Biochemist: The surface this nanobody covers belongs to limonene-1,2-epoxide hydrolase from Nocardia seriolae, an enzyme that opens an epoxide ring with water. It is a mixed patch: greasy side chains from helices and strands, with arginines and acidic residues among them. These are the two chains, each numbered straight along its sequence rather than by an antibody scheme.
Target: MSTTPETRTVIENYIRAMLARFDTTAPITQEVHGVLADGDRAVAEWTTRATTAAGEEYVNDVVITFRVTGGRIAEAREHFDTAYAARLLFNAG
Starting nanobody: DVQLVESGGGLVQPGGSLRLSCAASESFFGPGFSAWYRQGPGEQRELVAVILTRTESAYADSVKGRFTISRDNAKNMVYLLMSNLRPEDTAVYYCNRVGARPWGQGTQVTVSS

The predicted pose of the binder on its target:
């Protein structure tokens, strides 16, 4: 059973590694607001920002919930405004 | 460093079906959307399908009802099932997360009689 500090560390390290992938190549940013952990569960919250090719701003708040088992993320569930995201991804106009 | 390997392309008749596969080194946990893009001859790469959440996906109008994106999180695999293929679907197909690099080599789909 993962402890709260272990769970927080696993999630924070994973998010840091993922974000490093985007920093050099894409006009998309992720601003992490925090990680809350309790036992083997955690919640991360951030804001994704991007500008479309047409110059429209995309700003979406994201919550992901996690379960950590054996130092690994065993489950993740994403929550955000999906209708908004789909509109910007395909229609931009 | 991310590796993306697309496979499953080929030559098919109009009306046919193909299933594309994408092996990616990225975990299914994290920001960004798993997606399929395509690039036809002389065209820009365009988004075809995207997984938004575990239960929601979205598609370009040109492929709605014919293509299905899915993923296997345990295997870090993403799939594109293509049915009722048309000559206009001829393209190199690429997987990636939206906004990410690098790109893989892609897999060629050719729809021709």
How does the starting design sit there?

Structural biologist: CDR2 and nearby framework residues lie over the target's Thr82, Leu89 and Phe90, while CDR1 reaches Phe80, Leu89 and Arg21. Binder Glu26 pairs with target Arg21, opposite charges meeting. All of this, structures and outcomes alike, is computed from a model's score of the interface; nothing has been measured.

Biochemist: Start in CDR2, with Thr53 to Pro. What happens?

Structural biologist: Predicted binding is far weaker, so the baseline stays as it is. Thr53 packs against target Phe80 in the baseline. With Pro53 the model finds no placement it trusts, so no new contacts can be read. A likely reason is proline's rigidity, which may not suit this stretch of the loop.

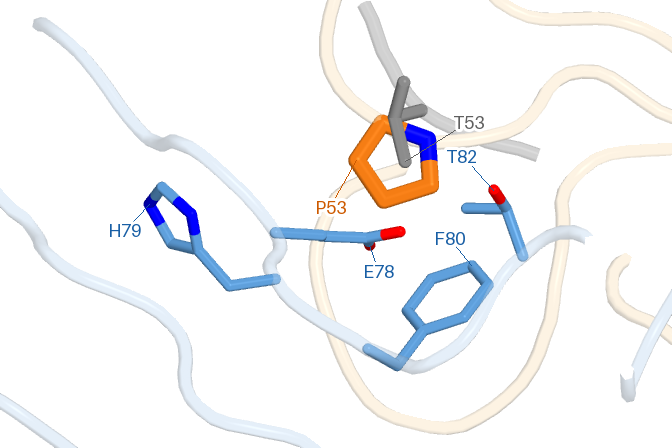
Thr53 to Pro, with the old side chain gray, the new one orange and target residues Glu78, His79, Phe80 and Thr82 blue. Each close-up shows one of several predicted models, with close polar atoms joined by dashes; only those that persist from model to model count as bonds in the text.

Biochemist: Next, a pair on the same baseline: Phe33 to Leu in CDR1 and Leu52 to Ser in CDR2.

Structural biologist: This design falls far behind in the prediction and is not kept. Phe33 had packed on target Phe80 and Leu89, and Leu52 on Thr82. The modelled pose is again unreliable. Both changes trim greasy bulk, which may cost packing, but the pair cannot show which one matters.

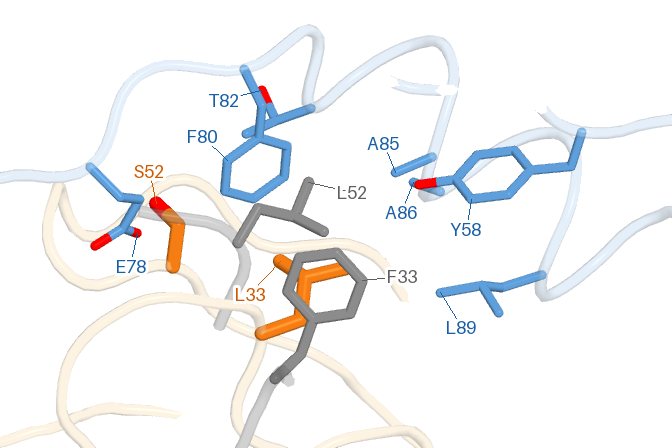
Phe33 to Leu and Leu52 to Ser, near target residues Phe80, Thr82, Ala85 and Leu89.

Biochemist: What about Pro31 to Arg, in CDR1?

Structural biologist: It is predicted to weaken binding, and the baseline holds. Pro31 makes only slight contact with target Met18 and Trp46. In the new model the whole binder shifts, and Arg31 ends up grazing target Arg21. Two positive charges brought close together would be expected to repel, which may be part of the loss.

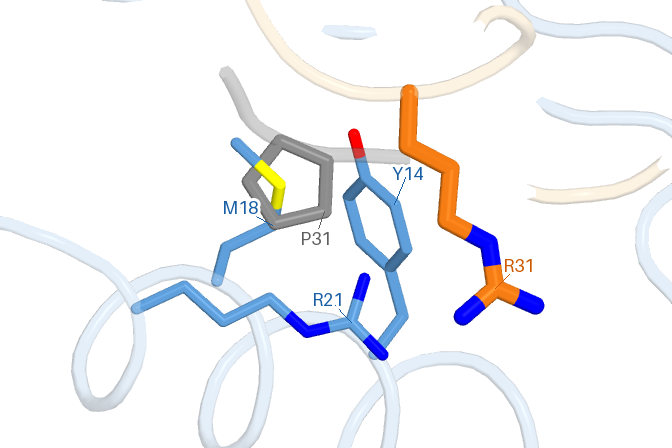
Pro31 to Arg, with the old binder laid onto the new pose, near target residues Tyr14, Met18 and Arg21.

Biochemist: Another pair: Phe29 to Val in CDR1, with Leu52 to Arg in CDR2.

Structural biologist: Predicted affinity is much lower, and neither change is carried forward. Phe29 merely brushes target Tyr14 in the baseline, whereas Leu52 packs on Thr82. No dependable pose emerges, so the new contacts are unknown. Putting a charge where a greasy side chain sat is a plausible problem, though the valine could contribute too.

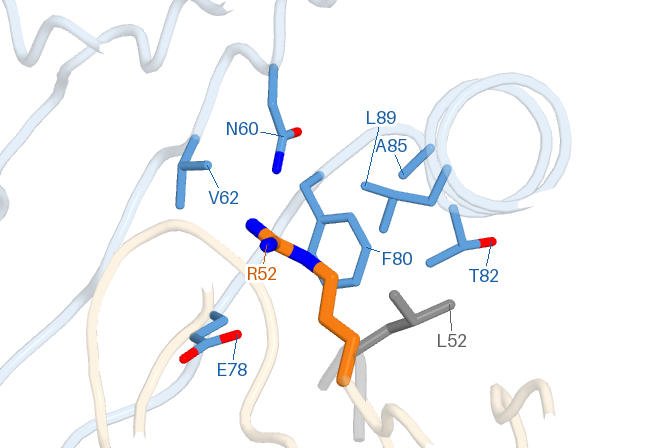
Leu52 to Arg, near target residues Glu78, Phe80, Thr82 and Leu89.

Biochemist: And Gly32 to Arg in CDR1 together with Tyr59 to Leu in CDR2?

Structural biologist: The prediction hardly moves, so the baseline remains. Gly32 lightly touches target Glu78; Arg32 still does, and also skims Met18 and Phe22. Residue 59 makes the same light contact with Phe90 as tyrosine or leucine. With only marginal contacts altered, a flat result is unsurprising.

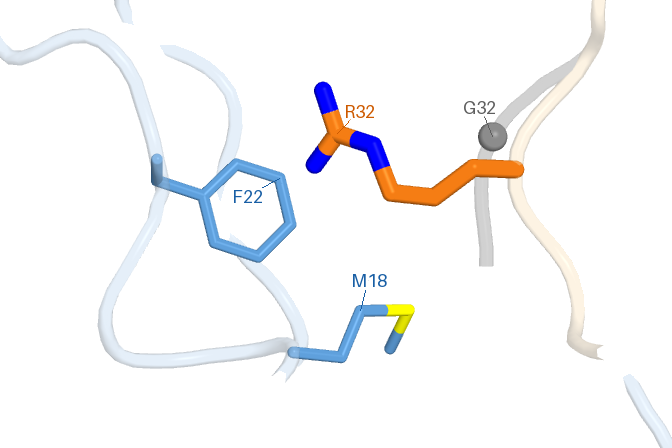
Gly32 to Arg, near target residues Met18 and Phe22.

Biochemist: Now Gly30 to Leu in CDR1 and Arg54 to Tyr in CDR2, made together.

Structural biologist: This design comes out ahead in the prediction and becomes the new baseline. Gly30 had only grazed target Tyr14 and Glu78; Leu30 packs on Ile73, greasy against greasy. Arg54 had packed on target Arg77, a like-charged neighbor. Tyr54 keeps that packing without the positive charge, and its backbone hydrogen-bonds to Glu78. Pro31 also gains a backbone hydrogen bond to Tyr14 and packs on Glu78. Either change, or both, could be behind the gain.

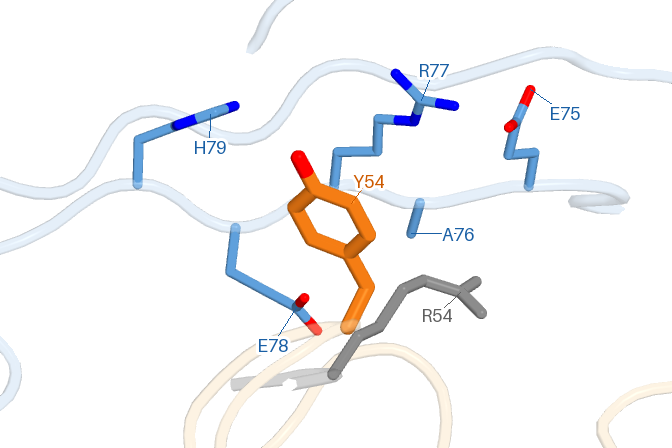
Arg54 to Tyr, near target residues Ala76, Arg77, Glu78 and His79.

Biochemist: On that baseline, Phe33 to Met in CDR1.

Structural biologist: It is predicted to strengthen binding, and Met33 is carried forward. As the only change here, it owns the result. The contacts do not explain it, however: Phe33 packs on target Phe80 and Leu89, while Met33 keeps only Phe80. Methionine is greasy and more flexible than phenylalanine, which may let it settle more easily, but that is a guess.

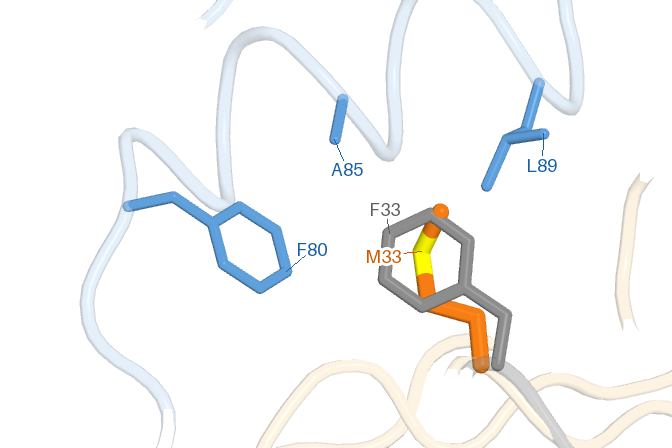
Phe33 to Met, near target residues Phe80, Ala85 and Leu89.

Biochemist: Then Pro31 to Phe in CDR1, paired with Tyr59 to Phe in CDR2.

Structural biologist: Predicted binding is stronger, and both changes join the baseline. Pro31 already packs on target Tyr14, Ile64, Phe66, Ala76 and Glu78. Phe31 keeps all of those and adds Met18 and Trp46, though the backbone hydrogen bond to Tyr14 goes. Leu30 now packs on Tyr14 as well. Phe59 touches Phe90 as lightly as Tyr59 did. A larger aromatic ring in a mostly greasy pocket is the likelier source of the gain, but the pair was not separated.

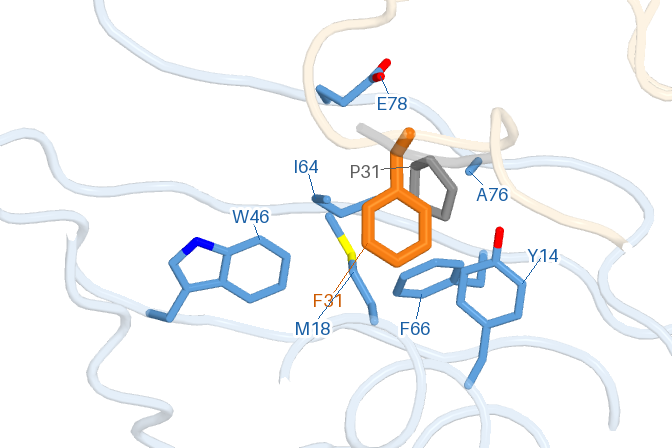
Pro31 to Phe, near target residues Tyr14, Met18, Trp46, Ile64, Phe66, Ala76 and Glu78.

Biochemist: Next, Ser34 to Pro at the end of CDR1, with Phe59 returned to Tyr.

Structural biologist: The pair is computed to be favorable, so Pro34 and Tyr59 enter the baseline. Neither Ser34 nor Pro34 has a steady contact with the target, and residue 59 still only skims Phe90. The visible gain is elsewhere: binder Ser27 now hydrogen-bonds to target Tyr14. Proline may steady CDR1 from within, but the contacts cannot confirm that or divide the credit.

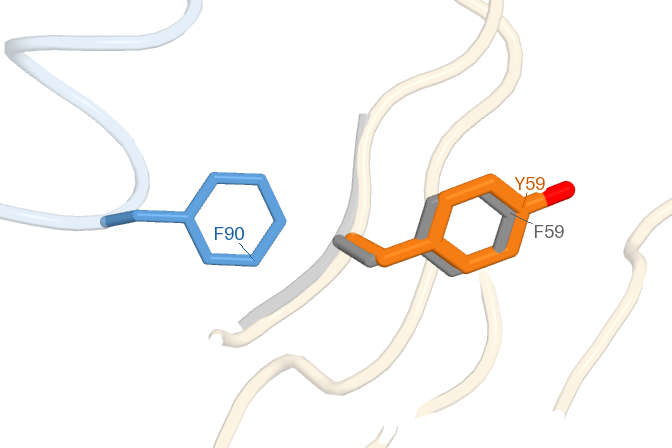
Phe59 to Tyr, near target residue Phe90.

Biochemist: Stay at that position: Tyr59 to Pro.

Structural biologist: Predicted affinity is about the same, so Tyr59 stays. Pro59 makes the same faint contact with target Phe90. Around it, binder Asp1 gains a salt bridge with Arg21 while Ala58 loses its packing on Phe90. Those two shifts may roughly cancel.

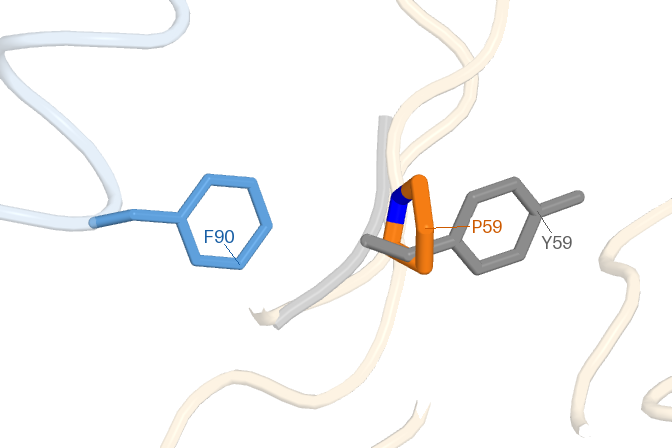
Tyr59 to Pro, near target residue Phe90.

Biochemist: Val50 to Ala in CDR2, along with Arg101 to Met in CDR3?

Structural biologist: No real difference is predicted, and the baseline is unchanged. Val50 packs on target Leu89 and Phe90; the smaller Ala50 only just reaches Phe90. Met33 picks up packing on Leu89, which may compensate. Met101 keeps what Arg101 had, a backbone-to-backbone hydrogen bond with Arg21 and packing on Asp23, so those contacts do not seem to need arginine's charge.

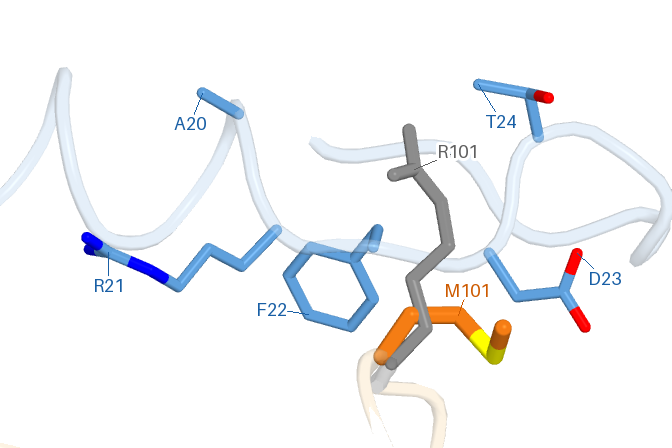
Arg101 to Met, near target residues Ala20, Arg21, Phe22, Asp23 and Thr24.

Biochemist: Two in CDR3, then: Val98 to Leu and Arg101 to Leu.

Structural biologist: This one is computed to be strongly unfavorable and is dropped. Leu98 still packs on target Leu89, as Val98 does. Leu101, though, loses both the backbone bond with Arg21 and the packing on Asp23, leaving a light touch on Thr25. Further off, Ser27 and Phe28 lose their hydrogen bonds to Tyr14, and Met33 its packing on Phe80. The lost contacts fit the drop, but either leucine might have set it off.

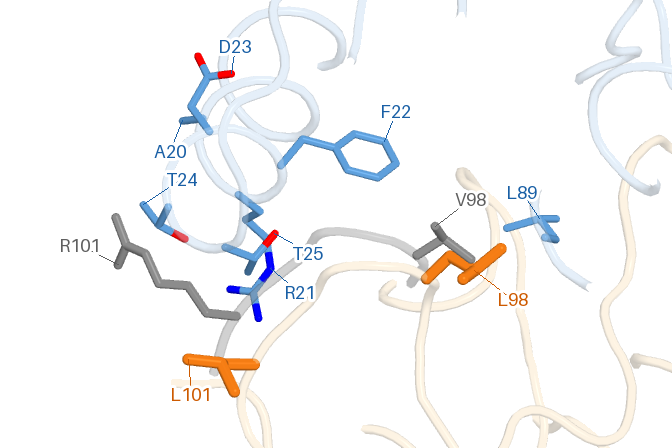
Val98 to Leu and Arg101 to Leu, near target residues Arg21, Asp23, Thr25 and Leu89.

Biochemist: How about Phe31 to Val in CDR1, with Arg97 to Tyr in CDR3?

Structural biologist: Predicted binding is weaker, so Phe31 and Arg97 remain. Val31 gains a backbone hydrogen bond to target Tyr14 but gives up Met18, Trp46 and Phe66, as a smaller side chain might. Arg97 packs on Met18 and hydrogen-bonds to its backbone; Tyr97 packs on Arg21 instead. Glu26 loses its salt bridge with Arg21, and Ser27 its bond to Tyr14. The blame cannot be split between the two changes.

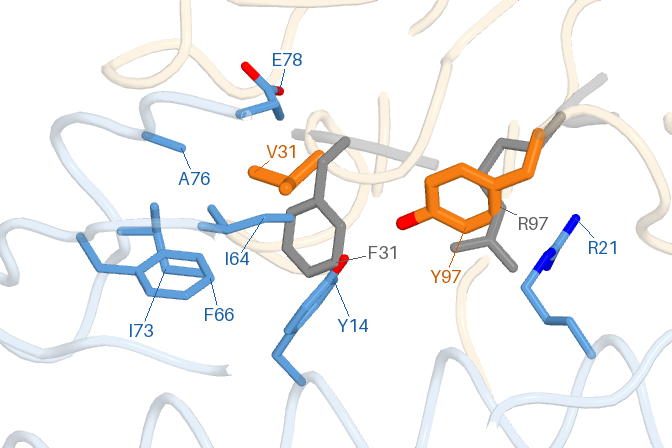
Phe31 to Val and Arg97 to Tyr, near target residues Tyr14, Arg21, Ile64, Phe66 and Glu78.

Biochemist: Gly32 to Leu, alone, in CDR1.

Structural biologist: It comes out behind in the prediction, and Gly32 is retained. Gly32 barely meets target Glu78, whereas Leu32 packs on Met18 and Trp46. Yet Ser27 and Phe28 lose their hydrogen bonds to Tyr14, and Phe28 no longer packs on Arg21. The new greasy contact probably does not repay those polar losses.

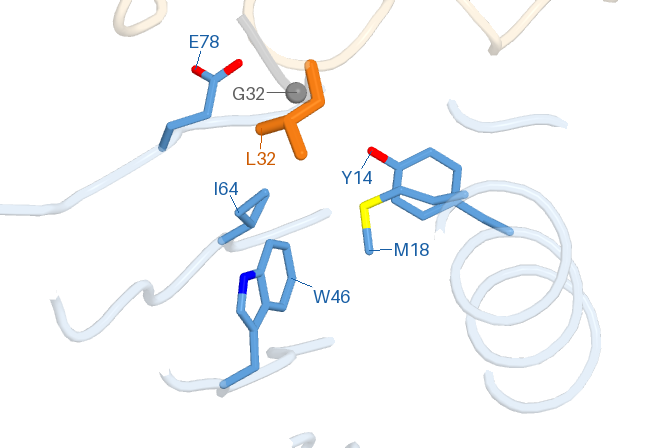
Gly32 to Leu, near target residues Tyr14, Met18, Trp46, Ile64 and Glu78.

Biochemist: Now Ala58 to Trp in CDR2 and Arg97 to Met in CDR3.

Structural biologist: Predicted affinity is far lower, and the baseline keeps Ala58 and Arg97. Trp58 still packs on target Phe90 and adds a hydrogen bond to Asn91. Nearby, however, Leu47 loses Leu89 and Ala60 loses Phe90, perhaps crowded out by the bulky ring. Met97 cannot replace arginine's hydrogen bond and only lightly touches Met18. New backbone bonds from Leu30 and Phe31 to Tyr14 do not rescue the design, and the two changes remain entangled.

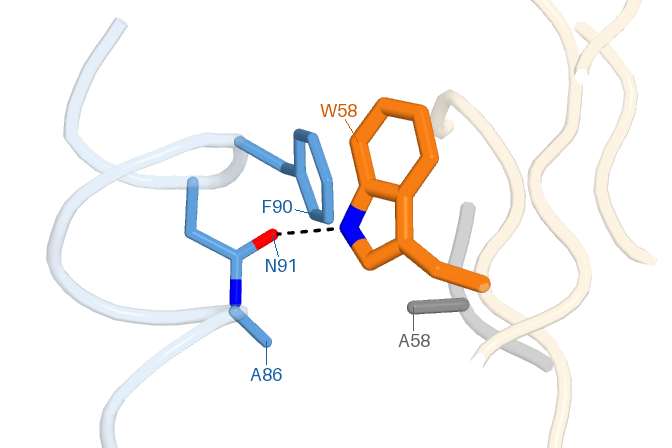
Ala58 to Trp, near target residues Ala86, Phe90 and Asn91.

Biochemist: And Leu52 to Trp, in CDR2?

Structural biologist: It is predicted to weaken binding severely, and Leu52 stays. Leu52 packs on target Thr82 alone; Trp52 packs on Phe80, Thr82, Ala85, Ala86 and Leu89. Even so, Ser27 and Phe28 lose their hydrogen bonds to Tyr14, and Phe28 its packing on Arg21. The ring may be too large to fit without disturbing CDR1.

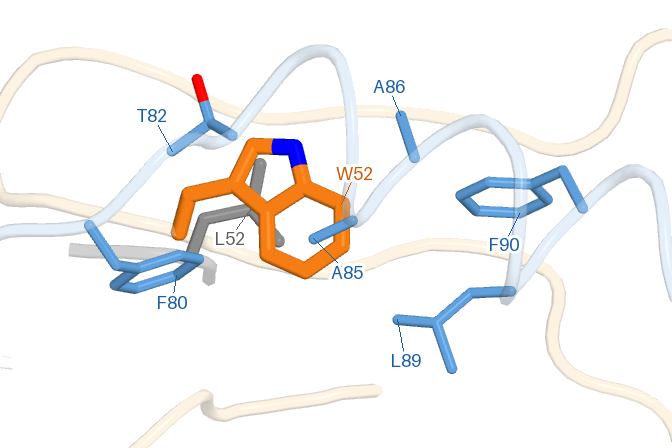
Leu52 to Trp, near target residues Phe80, Thr82, Ala85, Ala86, Leu89 and Phe90.

Biochemist: Which design stands as the best, then?

Structural biologist: The one with Leu30, Phe31, Met33, Pro34 and Tyr54, and with the original Tyr59. Its predicted binding is far stronger than the starting design's, though whether it truly binds is unknown.
Final design: DVQLVESGGGLVQPGGSLRLSCAASESFFLFGMPAWYRQGPGEQRELVAVILTYTESAYADSVKGRFTISRDNAKNMVYLLMSNLRPEDTAVYYCNRVGARPWGQGTQVTVSS

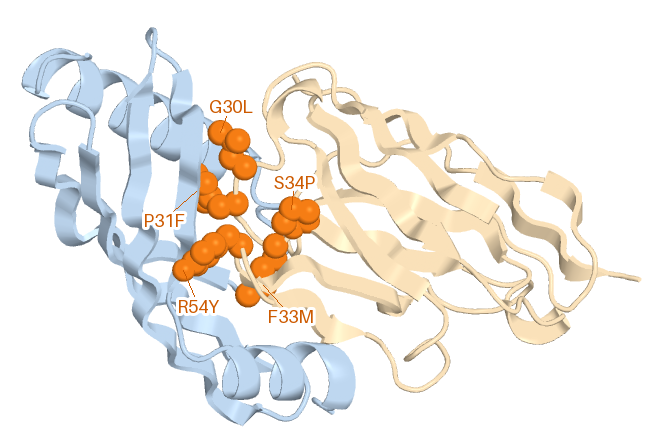
The whole final complex, with the target pale blue, the binder pale orange and the side chains that differ from the start shown as orange spheres.

Biochemist: So what does this target want from a binder?

Structural biologist: At binder position 31, the predictions favor a large aromatic side chain for the pocket around target Tyr14, Met18, Trp46, Ile64 and Phe66. Arginine there fares worse, and so does valine, though valine was tested with a second change. Position 33 favors methionine over phenylalanine, for reasons the contacts leave open. Leu30 and Tyr54 are favored as a pair, giving greasy contact with Ile73 and an uncharged ring beside Arg77.

Biochemist: And what should be left alone?

Structural biologist: Leu52 above all. Serine, arginine and tryptophan there all go with large predicted losses, and tryptophan does so on its own. Thr53 should not become proline. Gly32 is better not made leucine, while arginine there, tested in a pair, looks neutral. Arg97 suits the backbone of Met18, and both designs that replace it do worse, each with another change alongside. Position 101 tolerates methionine but perhaps not leucine, and position 59 is forgiving. Keep Glu26 opposite Arg21, and Ser27 and Phe28 bonded to Tyr14: several of the weaker designs lose some of these polar contacts, even when they gain greasy ones.